Engineer: A tyrosine sits amid the largely nonpolar helical face of our target, the UPF0122 protein FEZ08_09760 from the Terrabacteria group.

The target sequence is MEKKVRLISLYELYQQLFTEKQQAYFEEYYFEDLSLAEIAENHQVSRNAVHDQVKKVEHGLETYEAKLGMLEMAMTYEQLLEKIYAAESLETVKALLDEARIEVEVTIGRD

The starting 65-residue minibinder is MTKSEIDQLVERYRARFRLPEIVEQVVKEHGDASPEEKVDLIQSAAKEAFAELIEELEEALERLQ

Predicted starting complex, target first:
Amino acid sequence: MEKKVRLISLYELYQQLFTEKQQAYFEEYYFEDLSLAEIAENHQVSRNAVHDQVKKVEHGLETYEAKLGMLEMAMTYEQLLEKIYAAESLETVKALLDEARIEVEVTIGRD
Amino acid sequence: MTKSEIDQLVERYRARFRLPEIVEQVVKEHGDASPEEKVDLIQSAAKEAFAELIEELEEALERLQ
Repeated sequence: MEKKVRLISLYELYQQLFTEKQQAYFEEYYFEDLSLAEIAENHQVSRNAVHDQVKKVEHGLETYEAKLGMLEMAMTYEQLLEKIYAAESLETVKALLDEARIEVEVTIGRD
Repeated sequence: MTKSEIDQLVERYRARFRLPEIVEQVVKEHGDASPEEKVDLIQSAAKEAFAELIEELEEALERLQ
């Protein structure tokens, strides 16, 4: 997965955990393709201030994913559904669901 | 049971897992909570939602037998 695609996917999950300023800078940079200089001019701040906030969001997104794993969970669920679509028997589907249940129980359960 | 019934079940459940809405709801209801408390609340809600979806999908599959 390309880094930009990953960051956008994480942002769609975690955006509400950032300040309005951080959201605006990240969205202008990654979704609107504005340069750091253009963003800085729009908000009347230095280019370095915009750059620092965008990098803080990038690092914060990975920090939240390390703690929460919600992107991994979404991908696991999507992969499960794809495997169920491909399954040729009810027994295969049941085995896939049993595996998913075990993974959830291990993840939810304590060490 | 038929492949078509399994495919219809999977399509019904594809849209049920809405993780961004879980984050949004916690922030809305617990805006005053510390960052650590919000992470704990989100983690619990997301794990429970995933477990419930797996359980519901298993139950729905059993009804197709």

What are we judging by?

Analyst: Every structure and every effect on binding here comes from computation, not measurement. That tyrosine is the target's Tyr77.

Engineer: Take F50I+E58I. The binder's Phe50 rests on target Met73, Tyr77 and Val104, while its Glu58 touches Leu97 and pairs with Arg101 near Asp98. Does predicted binding drop?

Analyst: No, it holds steady, so the starting design stays. Ile50 only grazes the target, but Ile58 lies against Leu97 and Arg101, and binder Glu55 takes over the salt bridge. Gains may offset losses.

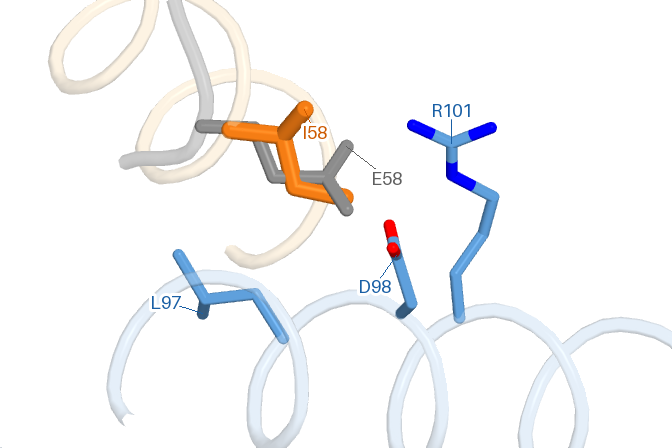
E58I beside Leu97, Asp98 and Arg101, with the old side chain gray, the new one orange and target residues blue. Here and below, any dashes link polar atoms that lie close in one sampled model; the discussion ignores those that don't recur across predictions.

Engineer: Binder Tyr13 has a backbone hydrogen bond to target Tyr77, and Val27 touches target Gln16. Does Y13I+V27I bind more tightly than the running best?

Analyst: No, predicted binding is far weaker. Both isoleucines keep those contacts and add packing, yet binder Val23, Val39 and Gln65 lose contacts. The binder may sit differently, and either mutation could be responsible.

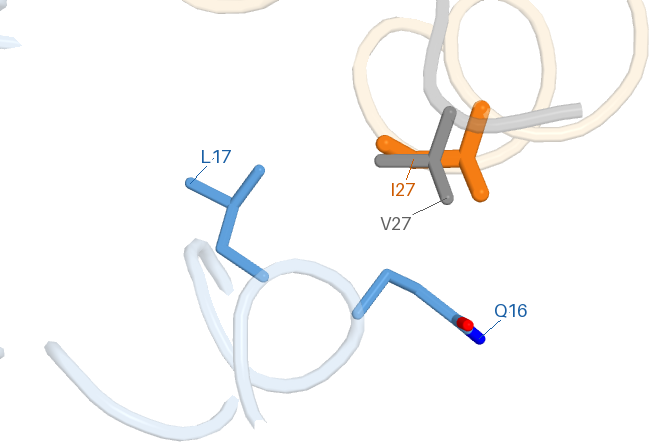
V27I beside target Gln16 and Leu17.

Engineer: Binder Asp7 lies against target Tyr85, and Val39 against target Tyr64, Lys67 and Leu68. Would D7E+V39L disrupt binding?

Analyst: No, it enhances predicted binding and becomes the running best. Glu7 adds a hydrogen bond to Tyr85, and Leu39 keeps valine's partners. Longer reach may help at either position.

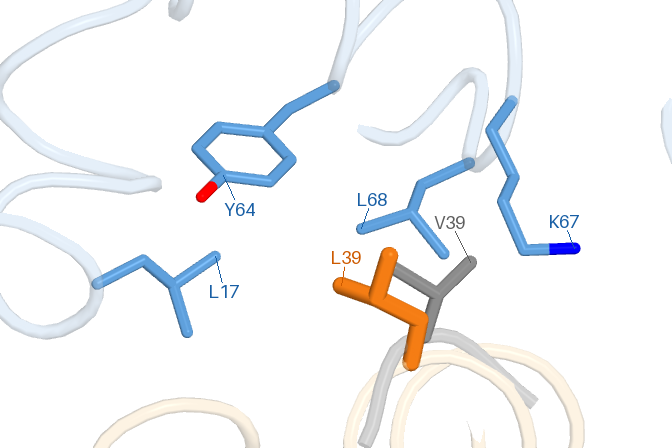
V39L among target Leu17, Tyr64, Lys67 and Leu68.

Engineer: Binder Glu11 has no lasting target contact. Does E11K make the binder stickier?

Analyst: No, it is modelled as about equally sticky and is not kept. Lys11 finds no partner either, which probably explains why reversing the charge matters little.

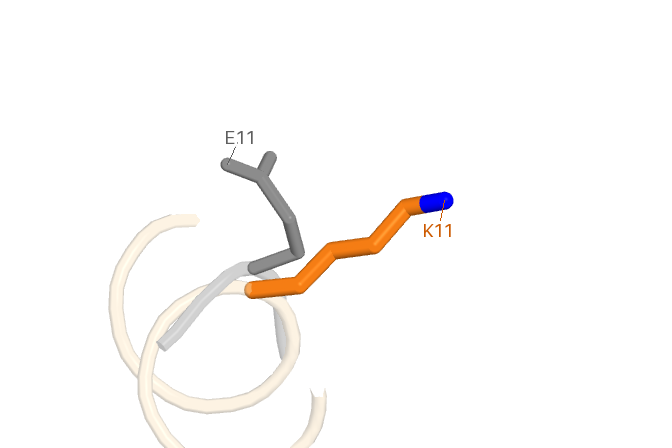
E11K, with no target residue close enough to draw.

Engineer: Binder Leu19 nestles against target Leu13, Met70 and Ala74. Compared with the running best, does L19N improve binding?

Analyst: No, predicted binding declines sharply. Asn19 merely brushes target Glu12 and Leu13, and the binder's first helix loses contacts with Tyr77, Leu81 and Tyr85. A polar amide probably suits this greasy patch poorly.

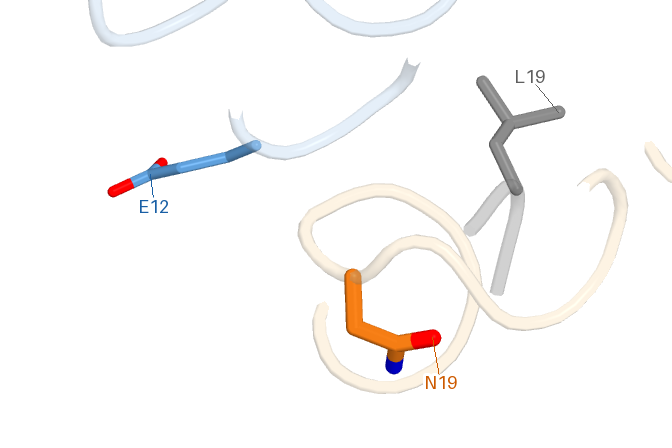
L19N near target Glu12, with the old binder overlaid on the new pose.

Engineer: Does L19P, replacing that same leucine, weaken or strengthen binding?

Analyst: It strengthens predicted binding and is carried forward. Pro19 touches target Leu13 and Met70, and binder Ile22 now reaches Met70 too. Proline is compact, nonpolar and often comfortable at the start of a helix, as here, so it may help seat the second helix.

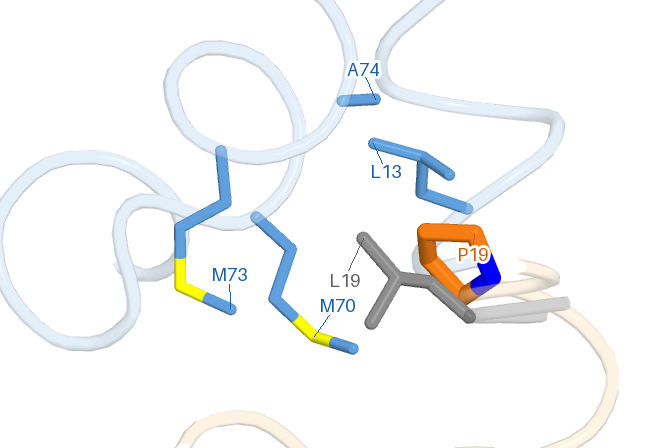
L19P beside target Leu13, Met70, Met73 and Ala74.

Engineer: Judge V10I+F17M. Binder Val10 touches target Leu81, Ile84 and Tyr85, and Phe17 covers target Met73, Ala74 and Tyr77. Does binding drop?

Analyst: Yes, the prediction drops. Ile10 loses Tyr85, and Met17 retains only Tyr77. Thinner packing is a plausible cause, though this design cannot separate the two mutations.

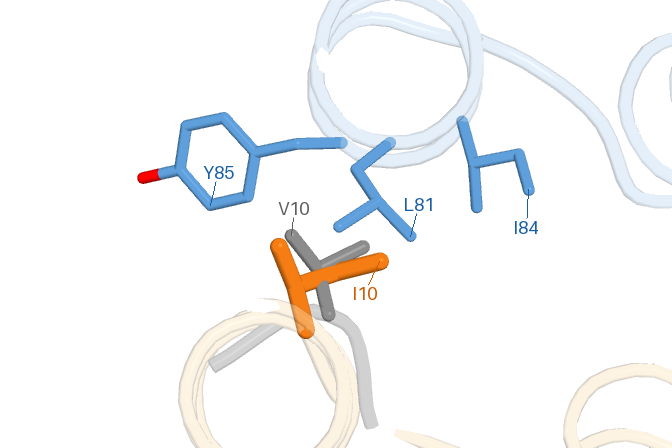
V10I beside target Leu81, Ile84 and Tyr85.

Engineer: Binder Glu11 has no partner, while Arg14 forms a salt bridge with target Glu78. Does E11M+R14K bind more tightly?

Analyst: No, computed binding is essentially unchanged, and neither mutation is kept. Met11 makes no stable contact, and Lys14 only skims target Tyr77 and Leu81. The bridge appears dispensable.

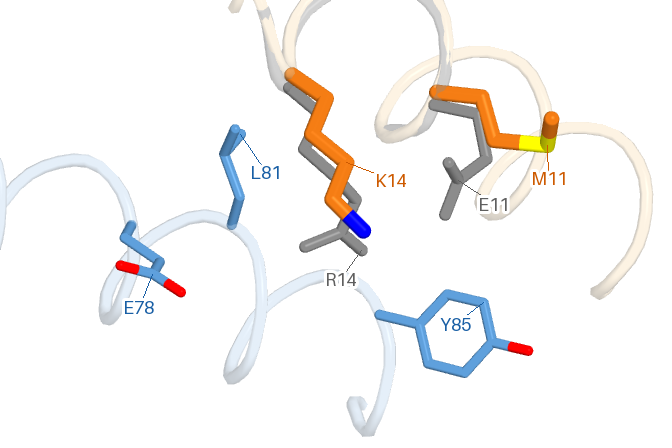
R14K and E11M, with target Glu78, Leu81 and Tyr85.

Engineer: Binder Glu7 rests on target Tyr85, and Glu58 touches target Leu97 between the like-charged Asp98 and its partner Arg101. Would E7Q+E58K disrupt binding?

Analyst: No, predicted binding looks undisturbed, and the running best stands. Gln7 stays on Tyr85. Lys58 keeps Leu97 and pairs with Asp98 but now faces Arg101's like charge, probably an even trade.

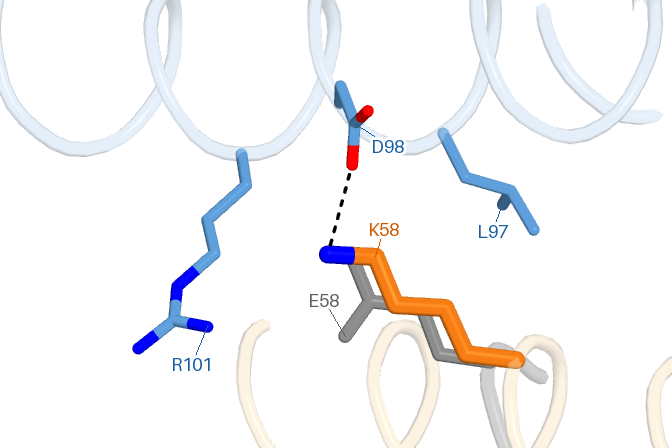
E58K beside target Leu97, Asp98 and Arg101.

Engineer: Binder Lys47 leans on target Ile108. Does K47R make it stickier?

Analyst: No, it is predicted to be about as sticky, so lysine stays. Arg47 leans on the same residue, and the two long, positive side chains seem interchangeable.

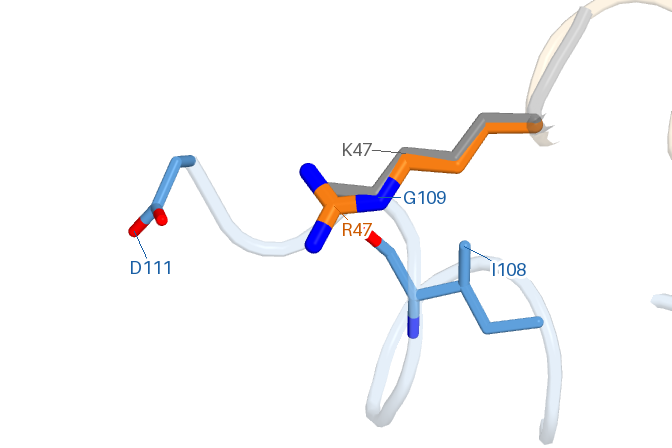
K47R near target Ile108, Gly109 and Asp111.

Engineer: Binder Val10 touches target Leu81, Ile84 and Tyr85, and Val23 touches target Leu17 and Met70. Does V10L+V23Y improve on the running best?

Analyst: No, modelled binding declines. Leu10 loses Leu81, and Tyr23 trades its nonpolar partners for target Gln16. Binder Ile22 and Ala46 also leave Met70. New hydrogen bonds elsewhere do not compensate, suggesting that one or both replacements are too bulky.

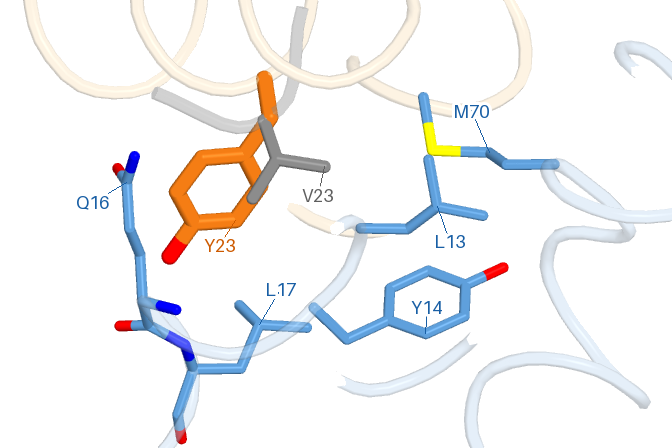
V23Y among target Leu13, Tyr14, Gln16, Leu17 and Met70.

Engineer: Binder Pro20 sits on target Leu13, and Ala51 hardly reaches target Val104. Does P20A+A51L weaken or strengthen binding?

Analyst: It strengthens computed binding, giving a new running best. Ala20 keeps Leu13, Leu51 reaches target Arg101 and Glu105, and binder Phe50 gains Thr76. Leucine may cover the nonpolar stems of those charged side chains, while alanine may ease the helix. Their shares are unknown.

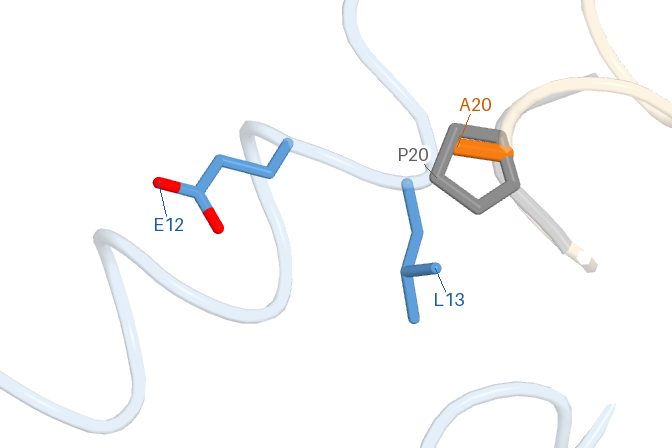
P20A beside target Glu12 and Leu13.

Engineer: Judge Y13A+F50Y. Binder Tyr13 makes its backbone bond to target Tyr77, and Phe50 contacts target Met73, Thr76, Tyr77, Ala100 and Val104. Does binding drop?

Analyst: Yes, it is expected to drop. Ala13 keeps the bond and touches target Leu81, but Tyr50 loses Thr76 and Ala100, and binder Leu51 loses its partners. The added hydroxyl may fit badly, or the ring at position 13 may be missed.

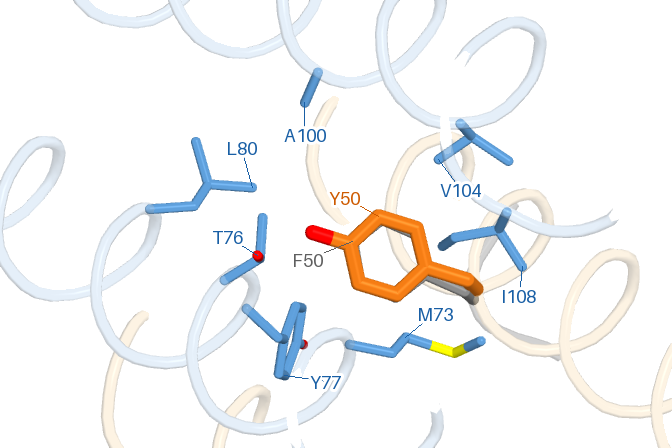
F50Y among target Met73, Thr76, Tyr77, Leu80, Ala100, Val104 and Ile108.

Engineer: Binder Pro19 touches target Leu13 and Met70. Does P19L bind more tightly than the running best?

Analyst: No, predicted binding is weaker. Leu19 reaches target Met70, Met73 and Ala74, but both it and binder Ala20 are off Leu13, and binder Phe17 loses Ala74. Proline probably positions this corner better.

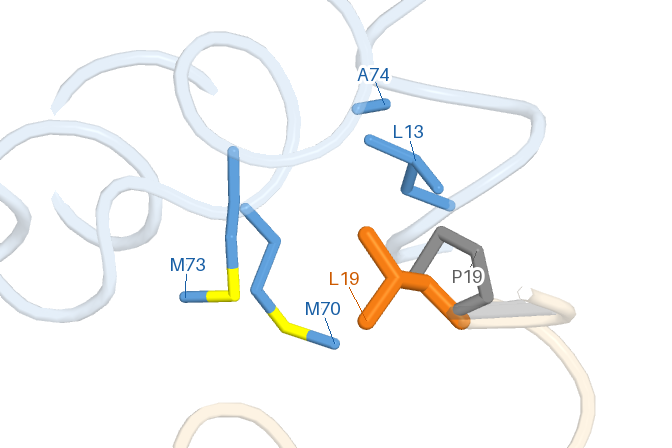
P19L beside target Leu13, Met70, Met73 and Ala74.

Engineer: Binder Phe17 covers target Met73, Ala74 and Tyr77, and Ile54 lies against target Leu97 and Arg101. Would F17L+I54N disrupt binding?

Analyst: Yes, severely, according to the prediction. The new leucine loses Ala74. Asn54 stays on Leu97 and hydrogen bonds to its backbone but leaves Arg101, as does binder Glu58. Shrinking one nonpolar anchor and making another polar probably costs more than that bond returns, though neither mutation is isolated.

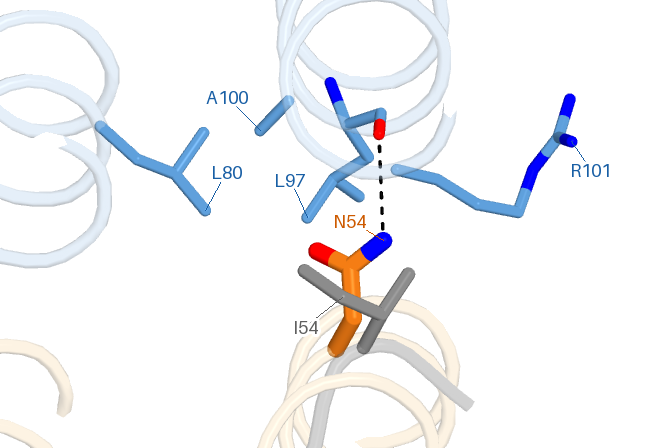
I54N beside target Leu80, Leu97, Ala100 and Arg101.

Engineer: In this running best, binder Lys47 only grazes target Met73, Val104, Glu105 and Ile108. Does K47R make it stickier here?

Analyst: No, the modelled stickiness is about equal, and lysine remains. Arg47 rests on Val104 and hydrogen bonds to the backbone of Ile108, but these contacts bring no evident benefit.

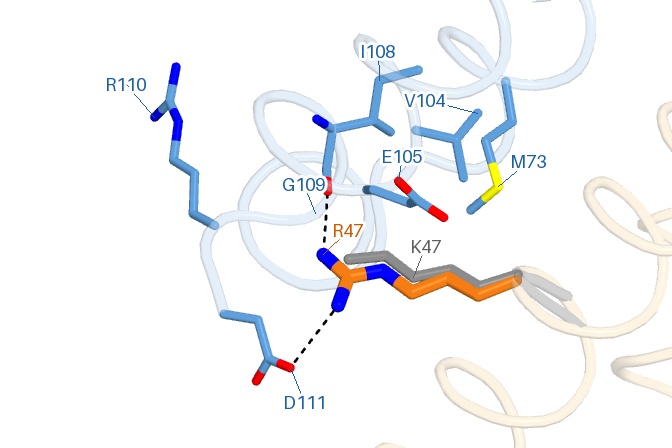
K47R near target Met73, Val104, Glu105 and Ile108 through Asp111.

Engineer: With binder Phe17 on target Met73, Ala74 and Tyr77, does F17M alone improve binding?

Analyst: No, predicted binding declines. Met17 holds only Tyr77, and binder Phe50 loses target Thr76. A flexible chain seems unable to cover what the flat ring does, which could also account for the decline with V10I+F17M.

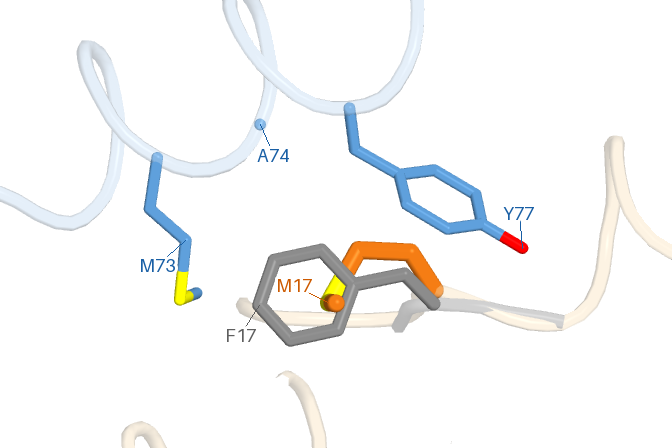
F17M beside target Met73, Ala74 and Tyr77.

Engineer: Which design is best overall?

Analyst: The one carrying D7E+L19P+P20A+V39L+A51L, which has a confidently modelled interface and is predicted to bind far better than the start.

Its sequence is MTKSEIEQLVERYRARFRPAEIVEQVVKEHGDASPEEKLDLIQSAAKEAFLELIEELEEALERLQ

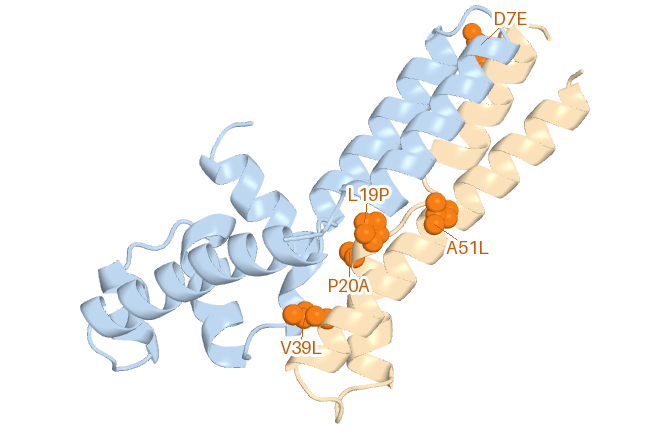
The final complex, with the target pale blue, the binder pale orange and side chains that differ from the start as orange spheres.

Engineer: What does this target want from a binder?

Analyst: The predictions favor broad, well-fitted nonpolar cover. The clearest preferences are binder Phe17 over target Met73, Ala74 and Tyr77, and binder Pro19 against target Leu13 and Met70.

Paired mutations give less certain support to valine at binder positions 10 and 23, against target Ile84 and Leu17 respectively, and to Tyr13, Phe50 and Ile54. Phe50 also covers target Tyr77, though isoleucine is tolerated there alongside E58I. The favored pairs put Glu7 on target Tyr85 with Leu39 on Tyr64 and Leu68, and Ala20 on target Leu13 with Leu51 on Arg101 and Glu105.

Binder positions 11, 14, 47 and 58 appear forgiving, and rearranging their charges brings no predicted gain. The predictions argue against asparagine at 19, against giving up the ring at 17 and, more tentatively, against extra bulk at 10 and 23 or a polar side chain at 54.